# Redesigning a Nanobody Surface Against a Fido Domain-Containing Protein

The target is a Fido domain-containing protein from Chlamydiota.

Target sequence: MIFLSVEEVILIHDHLVSAYGGLHGIRDMGLLVSAIEMPKTTMFGEYLHESIFDKSSAYLFHIVCNHAFLDGNKRTGAAATLIFLSQNDCKMKYDMREFEEMVCRVAQGLFSKEEISNFLKHQDK

Starting nanobody, numbered sequentially along the chain: QVQLQESGGGLVQAGGSLRLSCAASGSISSSSPMGWYRQAPGKEREFVAAITGRGSTAYADSVKGRFTISRDNAKNTVYLQMNSLKPEDTAVYYCAVYALDGYAYDYWGQGTQVTVSS

Backbone model:
Amino acid sequence: MIFLSVEEVILIHDHLVSAYGGLHGIRDMGLLVSAIEMPKTTMFGEYLHESIFDKSSAYLFHIVCNHAFLDGNKRTGAAATLIFLSQNDCKMKYDMREFEEMVCRVAQGLFSKEEISNFLKHQDK
Amino acid sequence: QVQLQESGGGLVQAGGSLRLSCAASGSISSSSPMGWYRQAPGKEREFVAAITGRGSTAYADSVKGRFTISRDNAKNTVYLQMNSLKPEDTAVYYCAVYALDGYAYDYWGQGTQVTVSS
């Protein structure tokens, strides 16, 4: 399994803010590192987030909700999630309006990691 | 569809240098981030370096200060200058591009072998 590095996510964020607007910069590096490490976190030798969709939901949830960047947290979380799925041969096709609406619900605290995982798992190809 | 062509790999003595090149063609924005990953025998593929269209860079800690990434946007080509090479740098080096226009996904080249002898 190929995990995202903090350096990759920072570079993705920098590109997205340049392309779509907002303030560049990291508000809290500790919260960013925490978000990026969550999919790799183990308890008693087992992943806390077992499936690729559970790992993907952890990226989305924690990047969006930790607010580690000054701007572009939603867009960065979305992109990181899709890149992680793509890097691990899970090239799902999503309706991007539905995907963006889901990300907005995550940012509002209305969508759990389980609900994100189910969304990512059940989109049509 | 995106096609990536790596070149510049080979055999080099420890302490030596190589320059890798990767040209991207096909349906890709000239501003898309591009980068390099590597895979040593028996190991997971790992991030090495990446560069955005505007020139912002990121490096893995293991290569900082030794490797330099650059790009020529007119040619959609990314370069990796590898200096002070070590046997631990021995791997297949893959060029990658992040397509971030709508769907976020990546494309990979076929890889080029770098072998650093002690």

Every structure and every verdict on binding below is computed from a modelled interface, and none has been measured.

## Round 1: Y105Q

The first swap replaces Y105, in the binder's CDR3, with glutamine. In the starting design, Y105 makes only light contact with the target's I83 and S86.

Computed binding is essentially unchanged, so the parent sequence stays as it was. Q105 grazes the same two target residues. A position that leans so little on the target probably has little to lose when an aromatic ring gives way to a polar chain.

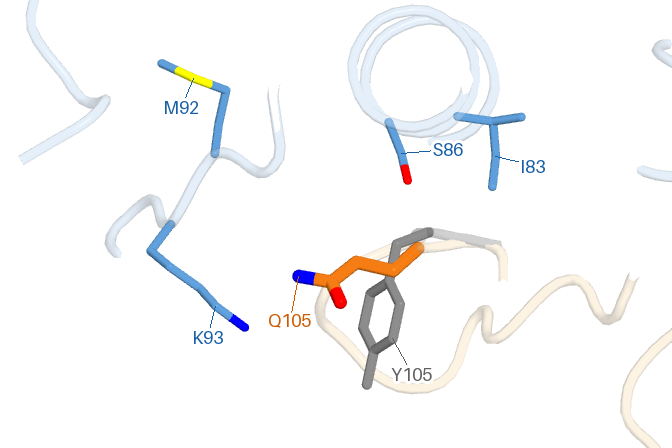
Close-up of Y105Q, with the old side chain in gray, the new one in orange and target residues including I83 and S86 in blue. Dashes in these pictures mark polar contacts in a single prediction; the discussion ignores those that don't recur across predictions.

## Round 2: P33N, Y98Q, L100T

Three swaps arrive together. P33, in CDR1, rests against the target's L11 and H15. Y98, in CDR3, hydrogen-bonds to E8 and lies against I12 and I83. L100, also in CDR3, sits against H15 and I83.

This variant is predicted to bind far more weakly, and the parent sequence is kept. The model no longer places the binder reliably, so there are no new contacts to read. All three swaps put a polar side chain where a largely greasy one had been, which probably suits L11, I12 and I83 poorly. The round cannot say which swap does the most harm.

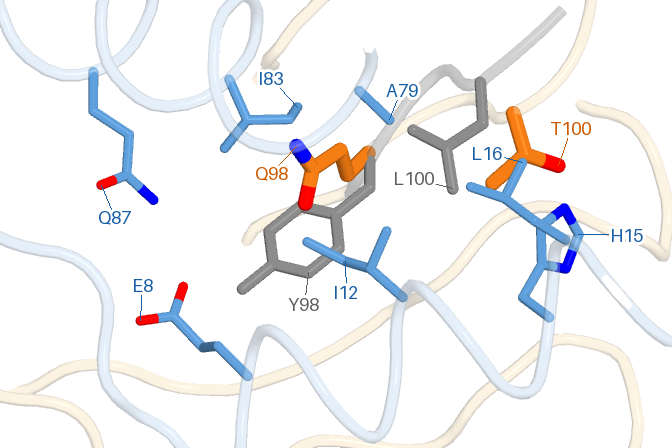
Close-up of Y98Q and L100T, laid onto the earlier design's pose, with target residues including E8, I12, H15 and I83.

## Round 3: I51F

I51 lies in CDR2 and makes slight contact with the target's L11. The swap to phenylalanine keeps the side chain greasy but makes it larger and aromatic.

The modelled interaction gets much weaker, and the parent sequence carries on without the change. Once again the model offers no dependable placement. Since both residues are hydrophobic, the added bulk is the likelier problem, though no contact is available to confirm it.

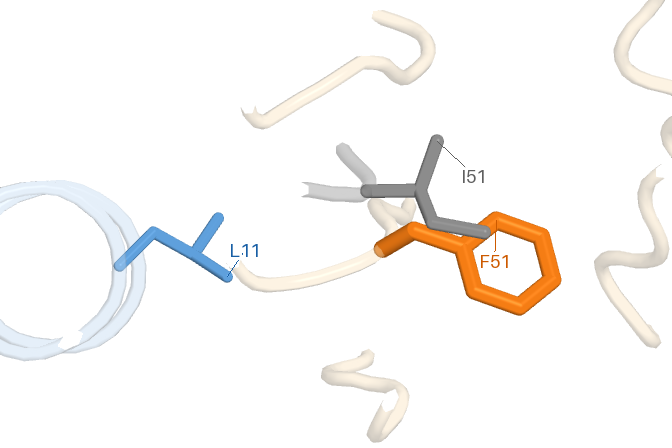
Close-up of I51F, with the target's L11.

## Round 4: G102N

G102 is a CDR3 glycine that only just reaches the target's M96. The swap gives it a polar side chain.

The predicted binding holds level, and the parent sequence is unchanged. N102 has the same faint contact with M96. Elsewhere, the binder's Y37 loses its contact with E8 in the model, with no visible effect on the overall verdict. The position appears to sit at the margin of the interface, where a modest polar side chain is neither help nor hindrance.

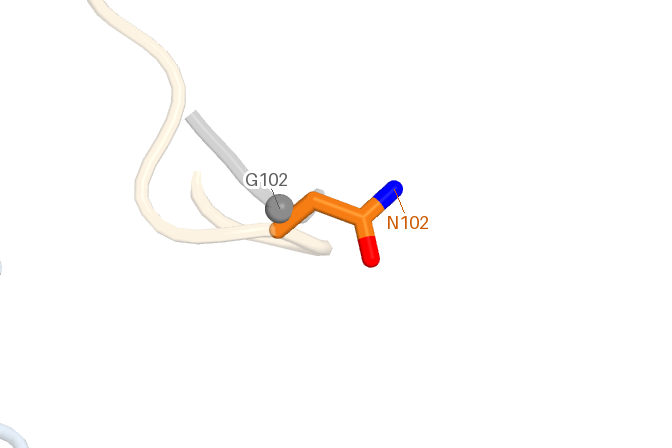
Close-up of G102N, where no target residue is close enough to be drawn.

## Round 5: Y105V

This round returns to Y105, which still has its light contact with the target's I83 and S86. Valine is smaller than tyrosine, and greasy where glutamine is polar.

Computed binding goes up, and V105 enters the parent sequence. Yet V105 touches less of the target than Y105 did, keeping only a faint contact with S86. The contacts therefore don't explain the gain.

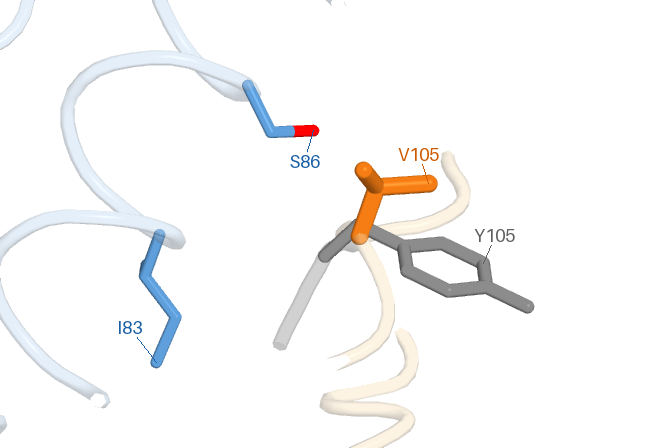
Close-up of Y105V, with the target's I83 and S86.

## Round 6: P33R, R54D, Y98P

Two of these positions have been visited before. P33 rests against the target's L11 and H15, while Y98 hydrogen-bonds to E8 and touches I12. The third, R54 in CDR2, lightly contacts S18.

The combination is predicted to bind far more weakly, and the parent sequence stands. No trustworthy placement emerges. P33R sets a charge against greasy L11, R54D reverses a charge, and Y98P removes an aromatic ring along with its hydroxyl. Any of these could plausibly hurt, but with all three made at once, the blame can't be divided.

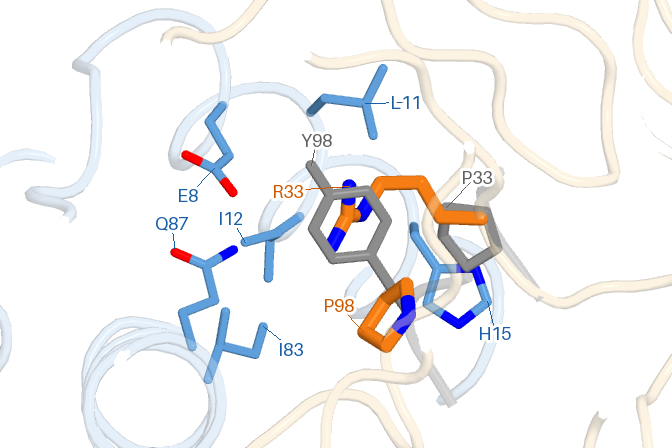
Close-up of P33R and Y98P, laid onto the earlier design's pose, with target residues including E8, L11, I12 and H15.

## Round 7: P33L

Here P33 is changed on its own. The proline lies against the target's L11 and H15, and leucine offers a longer, more flexible greasy side chain.

The modelled interaction gets weaker, so P33 remains in the parent sequence. L33 does find hydrophobic partners, L11 and I12, but its surroundings shift. The backbone of the binder's D101 gains a hydrogen bond to Y20, while A50 loses L11, Y98 loses its packing against E8, and D106 loses Q87. The local chemistry looks suitable, so the cost may lie in those neighboring losses.

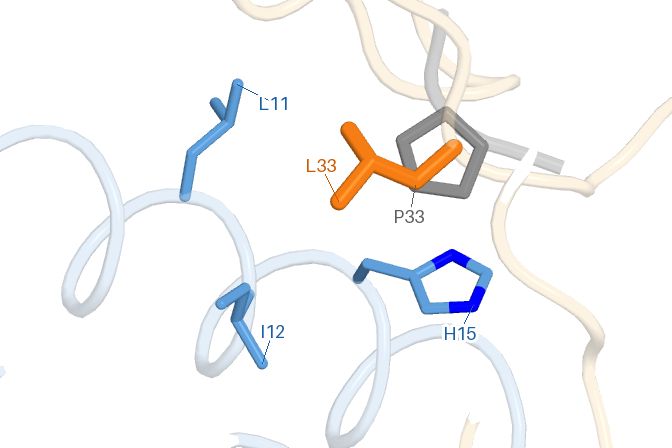
Close-up of P33L, with the target's L11, I12 and H15.

## Round 8: S31N, S56R, Y103F

S31, in CDR1, hydrogen-bonds to the target's H15 through its backbone. S56, in CDR2, hydrogen-bonds to D14. Y103, in CDR3, lies against M96.

Taken together, the three swaps are predicted to bind more weakly, and the parent sequence is retained. The new contacts are mixed. N31 keeps only a light touch on H15, and the binder's T52 loses its contact with H15. R56, however, forms a salt bridge with D14, and F103 reaches A78, A79, L82 and M96. Apparent gains thus sit inside a weaker design, and the contacts don't settle which swap is responsible.

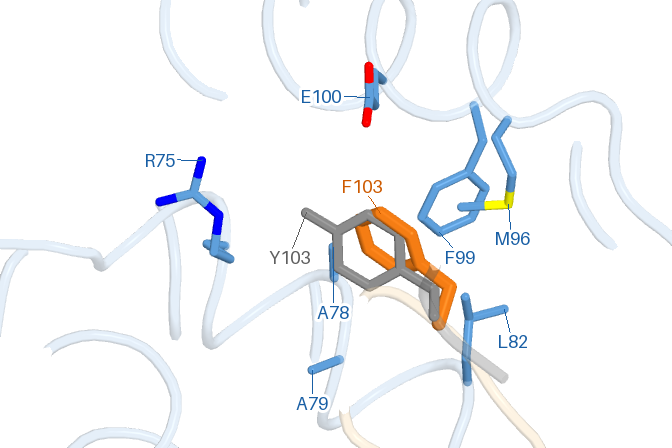
Close-up of Y103F, with target residues including A78, A79, L82 and M96.

## Round 9: A50D

A50 is a small CDR2 residue resting against the target's L11. Aspartate brings a negative charge to that spot.

Computed binding drops sharply, and the parent sequence keeps its alanine. The model gives no reliable position for the variant. A likely reason is that a charged side chain is a poor partner for greasy L11.

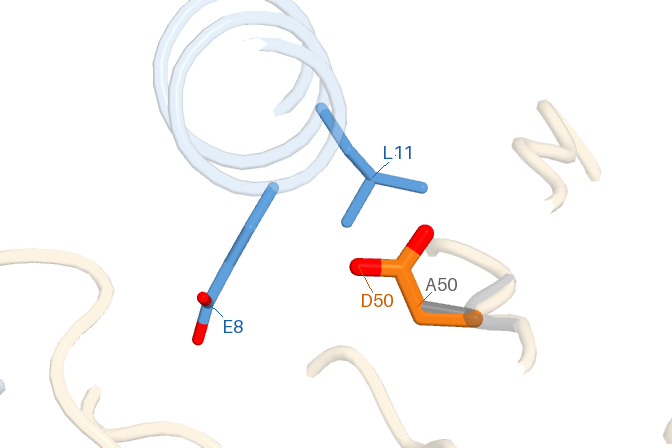
Close-up of A50D, laid onto the earlier design's pose, with the target's E8 and L11.

## Round 10: D106S

D106 sits late in CDR3. Its backbone hydrogen-bonds to the target's S86, and the residue also touches Q87. Serine is smaller and carries no charge.

The variant is predicted to bind far more tightly, and S106 joins the parent sequence. The backbone hydrogen bond to S86 survives, the serine side chain adds another to S86, and there is new contact with I83. Farther off, the binder's F47 gains S5, while E44 loses its hydrogen bond to the backbone of M1. A small, neutral, polar side chain probably suits this mix of serine and isoleucine better than a charged one.

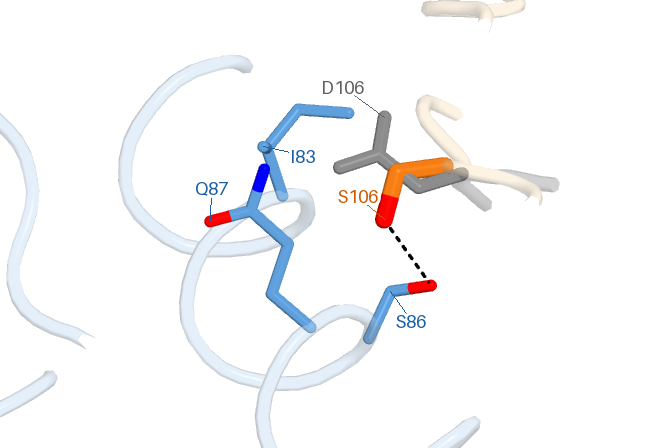
Close-up of D106S, with the target's I83, S86 and Q87.

## Round 11: S106Q

The same position is changed again. S106 now holds S86 through both backbone and side chain and touches I83. Glutamine is also polar and uncharged, but longer.

The modelled interaction gets far weaker, and S106 stays in the parent sequence. Q106 keeps no lasting contact with the target. The binder's P33 loses L11, and L100 loses its packing against H15 and I83, although its backbone gains a hydrogen bond to H15. E44 regains its hydrogen bond to the backbone of M1 and also packs against that residue. Because serine and glutamine are both neutral and polar, size is the likely difference.

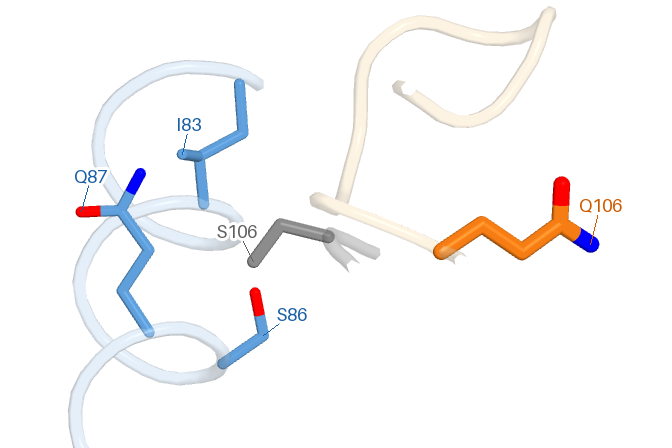
Close-up of S106Q, with the target's I83, S86 and Q87.

## Round 12: S29T

S29, in CDR1, has no lasting contact with the target. Threonine adds one methyl group.

Predicted binding barely moves, and the parent sequence is left alone. T29 has no lasting contact either. The one recorded change is remote: E44 again hydrogen-bonds to the backbone of the target's M1. A small change this far from the target would be expected to matter little.

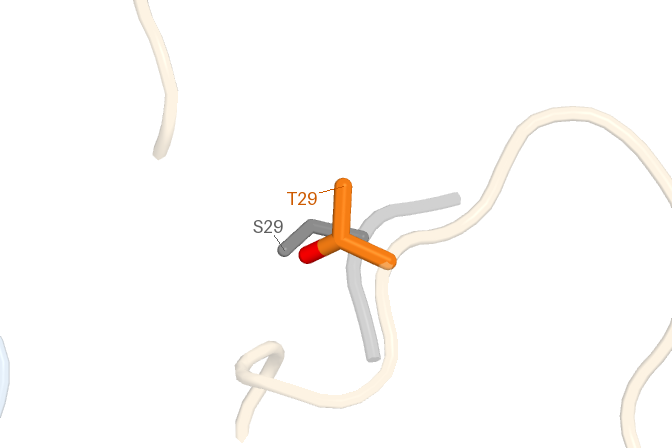
Close-up of S29T, where no target residue is close enough to be drawn.

## Round 13: Y103E

Y103 now hydrogen-bonds through its side chain to the backbone of the target's M92 and Y94, and it lies against Y94 and M96. Glutamate swaps its aromatic ring for a negative charge.

The result is predicted to bind far more weakly, so Y103 remains in the parent sequence. The model finds no dependable placement. Glutamate cannot supply the broad aromatic surface that tyrosine sets against Y94 and M96, which is a plausible cause.

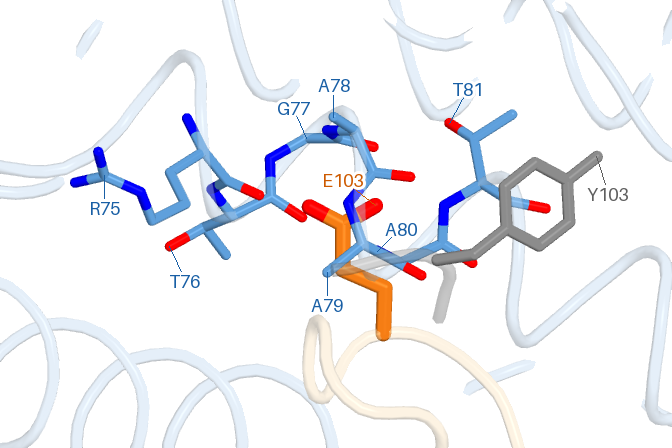
Close-up of Y103E, laid onto the earlier design's pose, with target residues including R75, A78 and A79.

## Round 14: S106R

S106 is tested once more, with its two hydrogen bonds to the target's S86 and its contact with I83 in place. Arginine is both long and positively charged.

Computed binding falls steeply, and the parent sequence holds on to serine. R106 settles against nothing on the target. Around it, the binder's P33 loses L11, F47 loses S5 and A104 loses A79, while E44 gains contact with M1 and Y103 with A78. Bulk is again a reasonable explanation, with charge a possible addition.

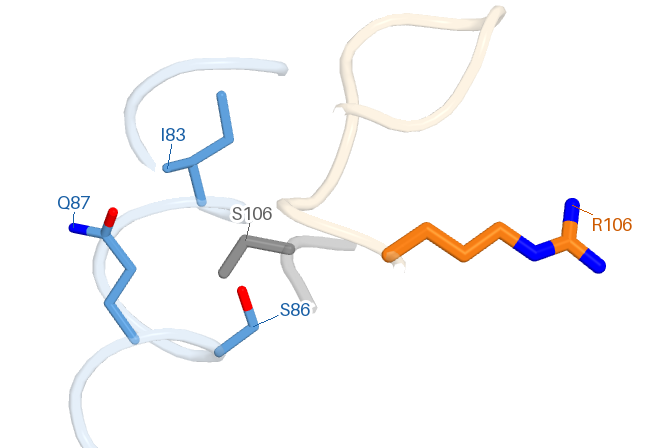
Close-up of S106R, with the target's I83, S86 and Q87.

## Round 15: S31A, P33L, A104P

S31 lightly touches the target's H15, and P33 rests against L11 and H15. A104, in CDR3, sits against A79, L82 and I83. All three swaps are made at once.

The trio is predicted to bind more tightly, and it becomes part of the parent sequence. A31 makes no lasting contact, L33 meets L11 and I12, and P104 keeps all three of A104's partners. Nearby, S32 gains a hydrogen bond and packing contact with H15, and F47 gains E7. Y37 loses its hydrogen bond to Q87, and A50 loses L11. P33L alone scored as weaker in an earlier parent sequence, so its value may depend on its companions or on S106. The gain belongs to the group.

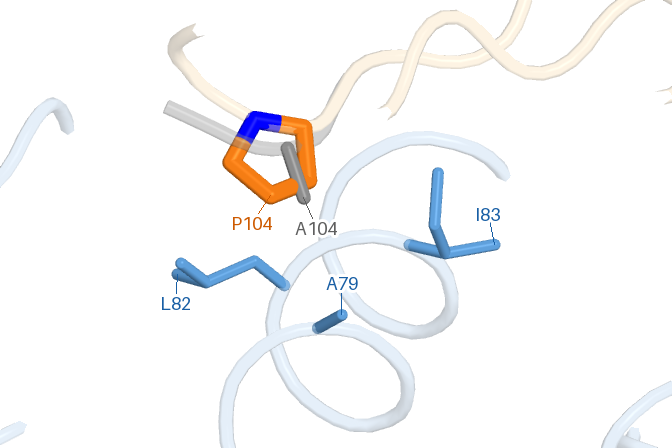
Close-up of A104P, with the target's A79, L82 and I83.

## The Design After the Last Round

The best design overall is the one from round 15. It differs from the start by S31A, P33L, A104P, Y105V and D106S, and is predicted to bind far more tightly.

Final nanobody: QVQLQESGGGLVQAGGSLRLSCAASGSISSASLMGWYRQAPGKEREFVAAITGRGSTAYADSVKGRFTISRDNAKNTVYLQMNSLKPEDTAVYYCAVYALDGYPVSYWGQGTQVTVSS

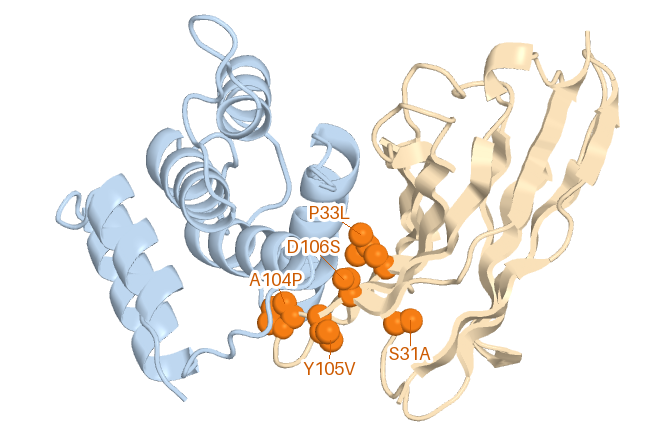
The whole final complex, with the target in pale blue, the binder in pale orange and the side chains that differ from the start as orange spheres.

## What This Target Wants from a Binder

The target presents a greasy patch, including L11, I12, A79, L82 and I83, bordered by acidic E7, E8 and D14 and by polar S86 and Q87. The predictions favor a binder that matches each part in turn.

Position 106 gives the clearest lesson. It wants a small, neutral, polar side chain beside S86: serine far outperforms aspartate, and both glutamine and arginine fail badly. Next door, 105 is more forgiving, with valine favored for reasons the contacts don't reveal.

The greasy patch is met by L33, L100 and P104. Leucine at 33 is favored only within the final group, and polar or charged replacements there appeared only in failed combinations. Y98 joins the patch to E8, and its replacements also failed only in company, so keeping tyrosine is sensible but not proven.

Y103 should stay aromatic. Glutamate fails there by itself, while phenylalanine was tried only in a weaker trio. In CDR2, the predictions warn against an acid at 50 and extra bulk at 51. S56 and R54 offer hydrogen bonds to D14 and S18, but their alternatives were never tested alone.

Positions 29 and 102 tolerate the small changes tried, so effort is better spent elsewhere. Above all, avoid long side chains at 106 and negative charge at 50 or 103.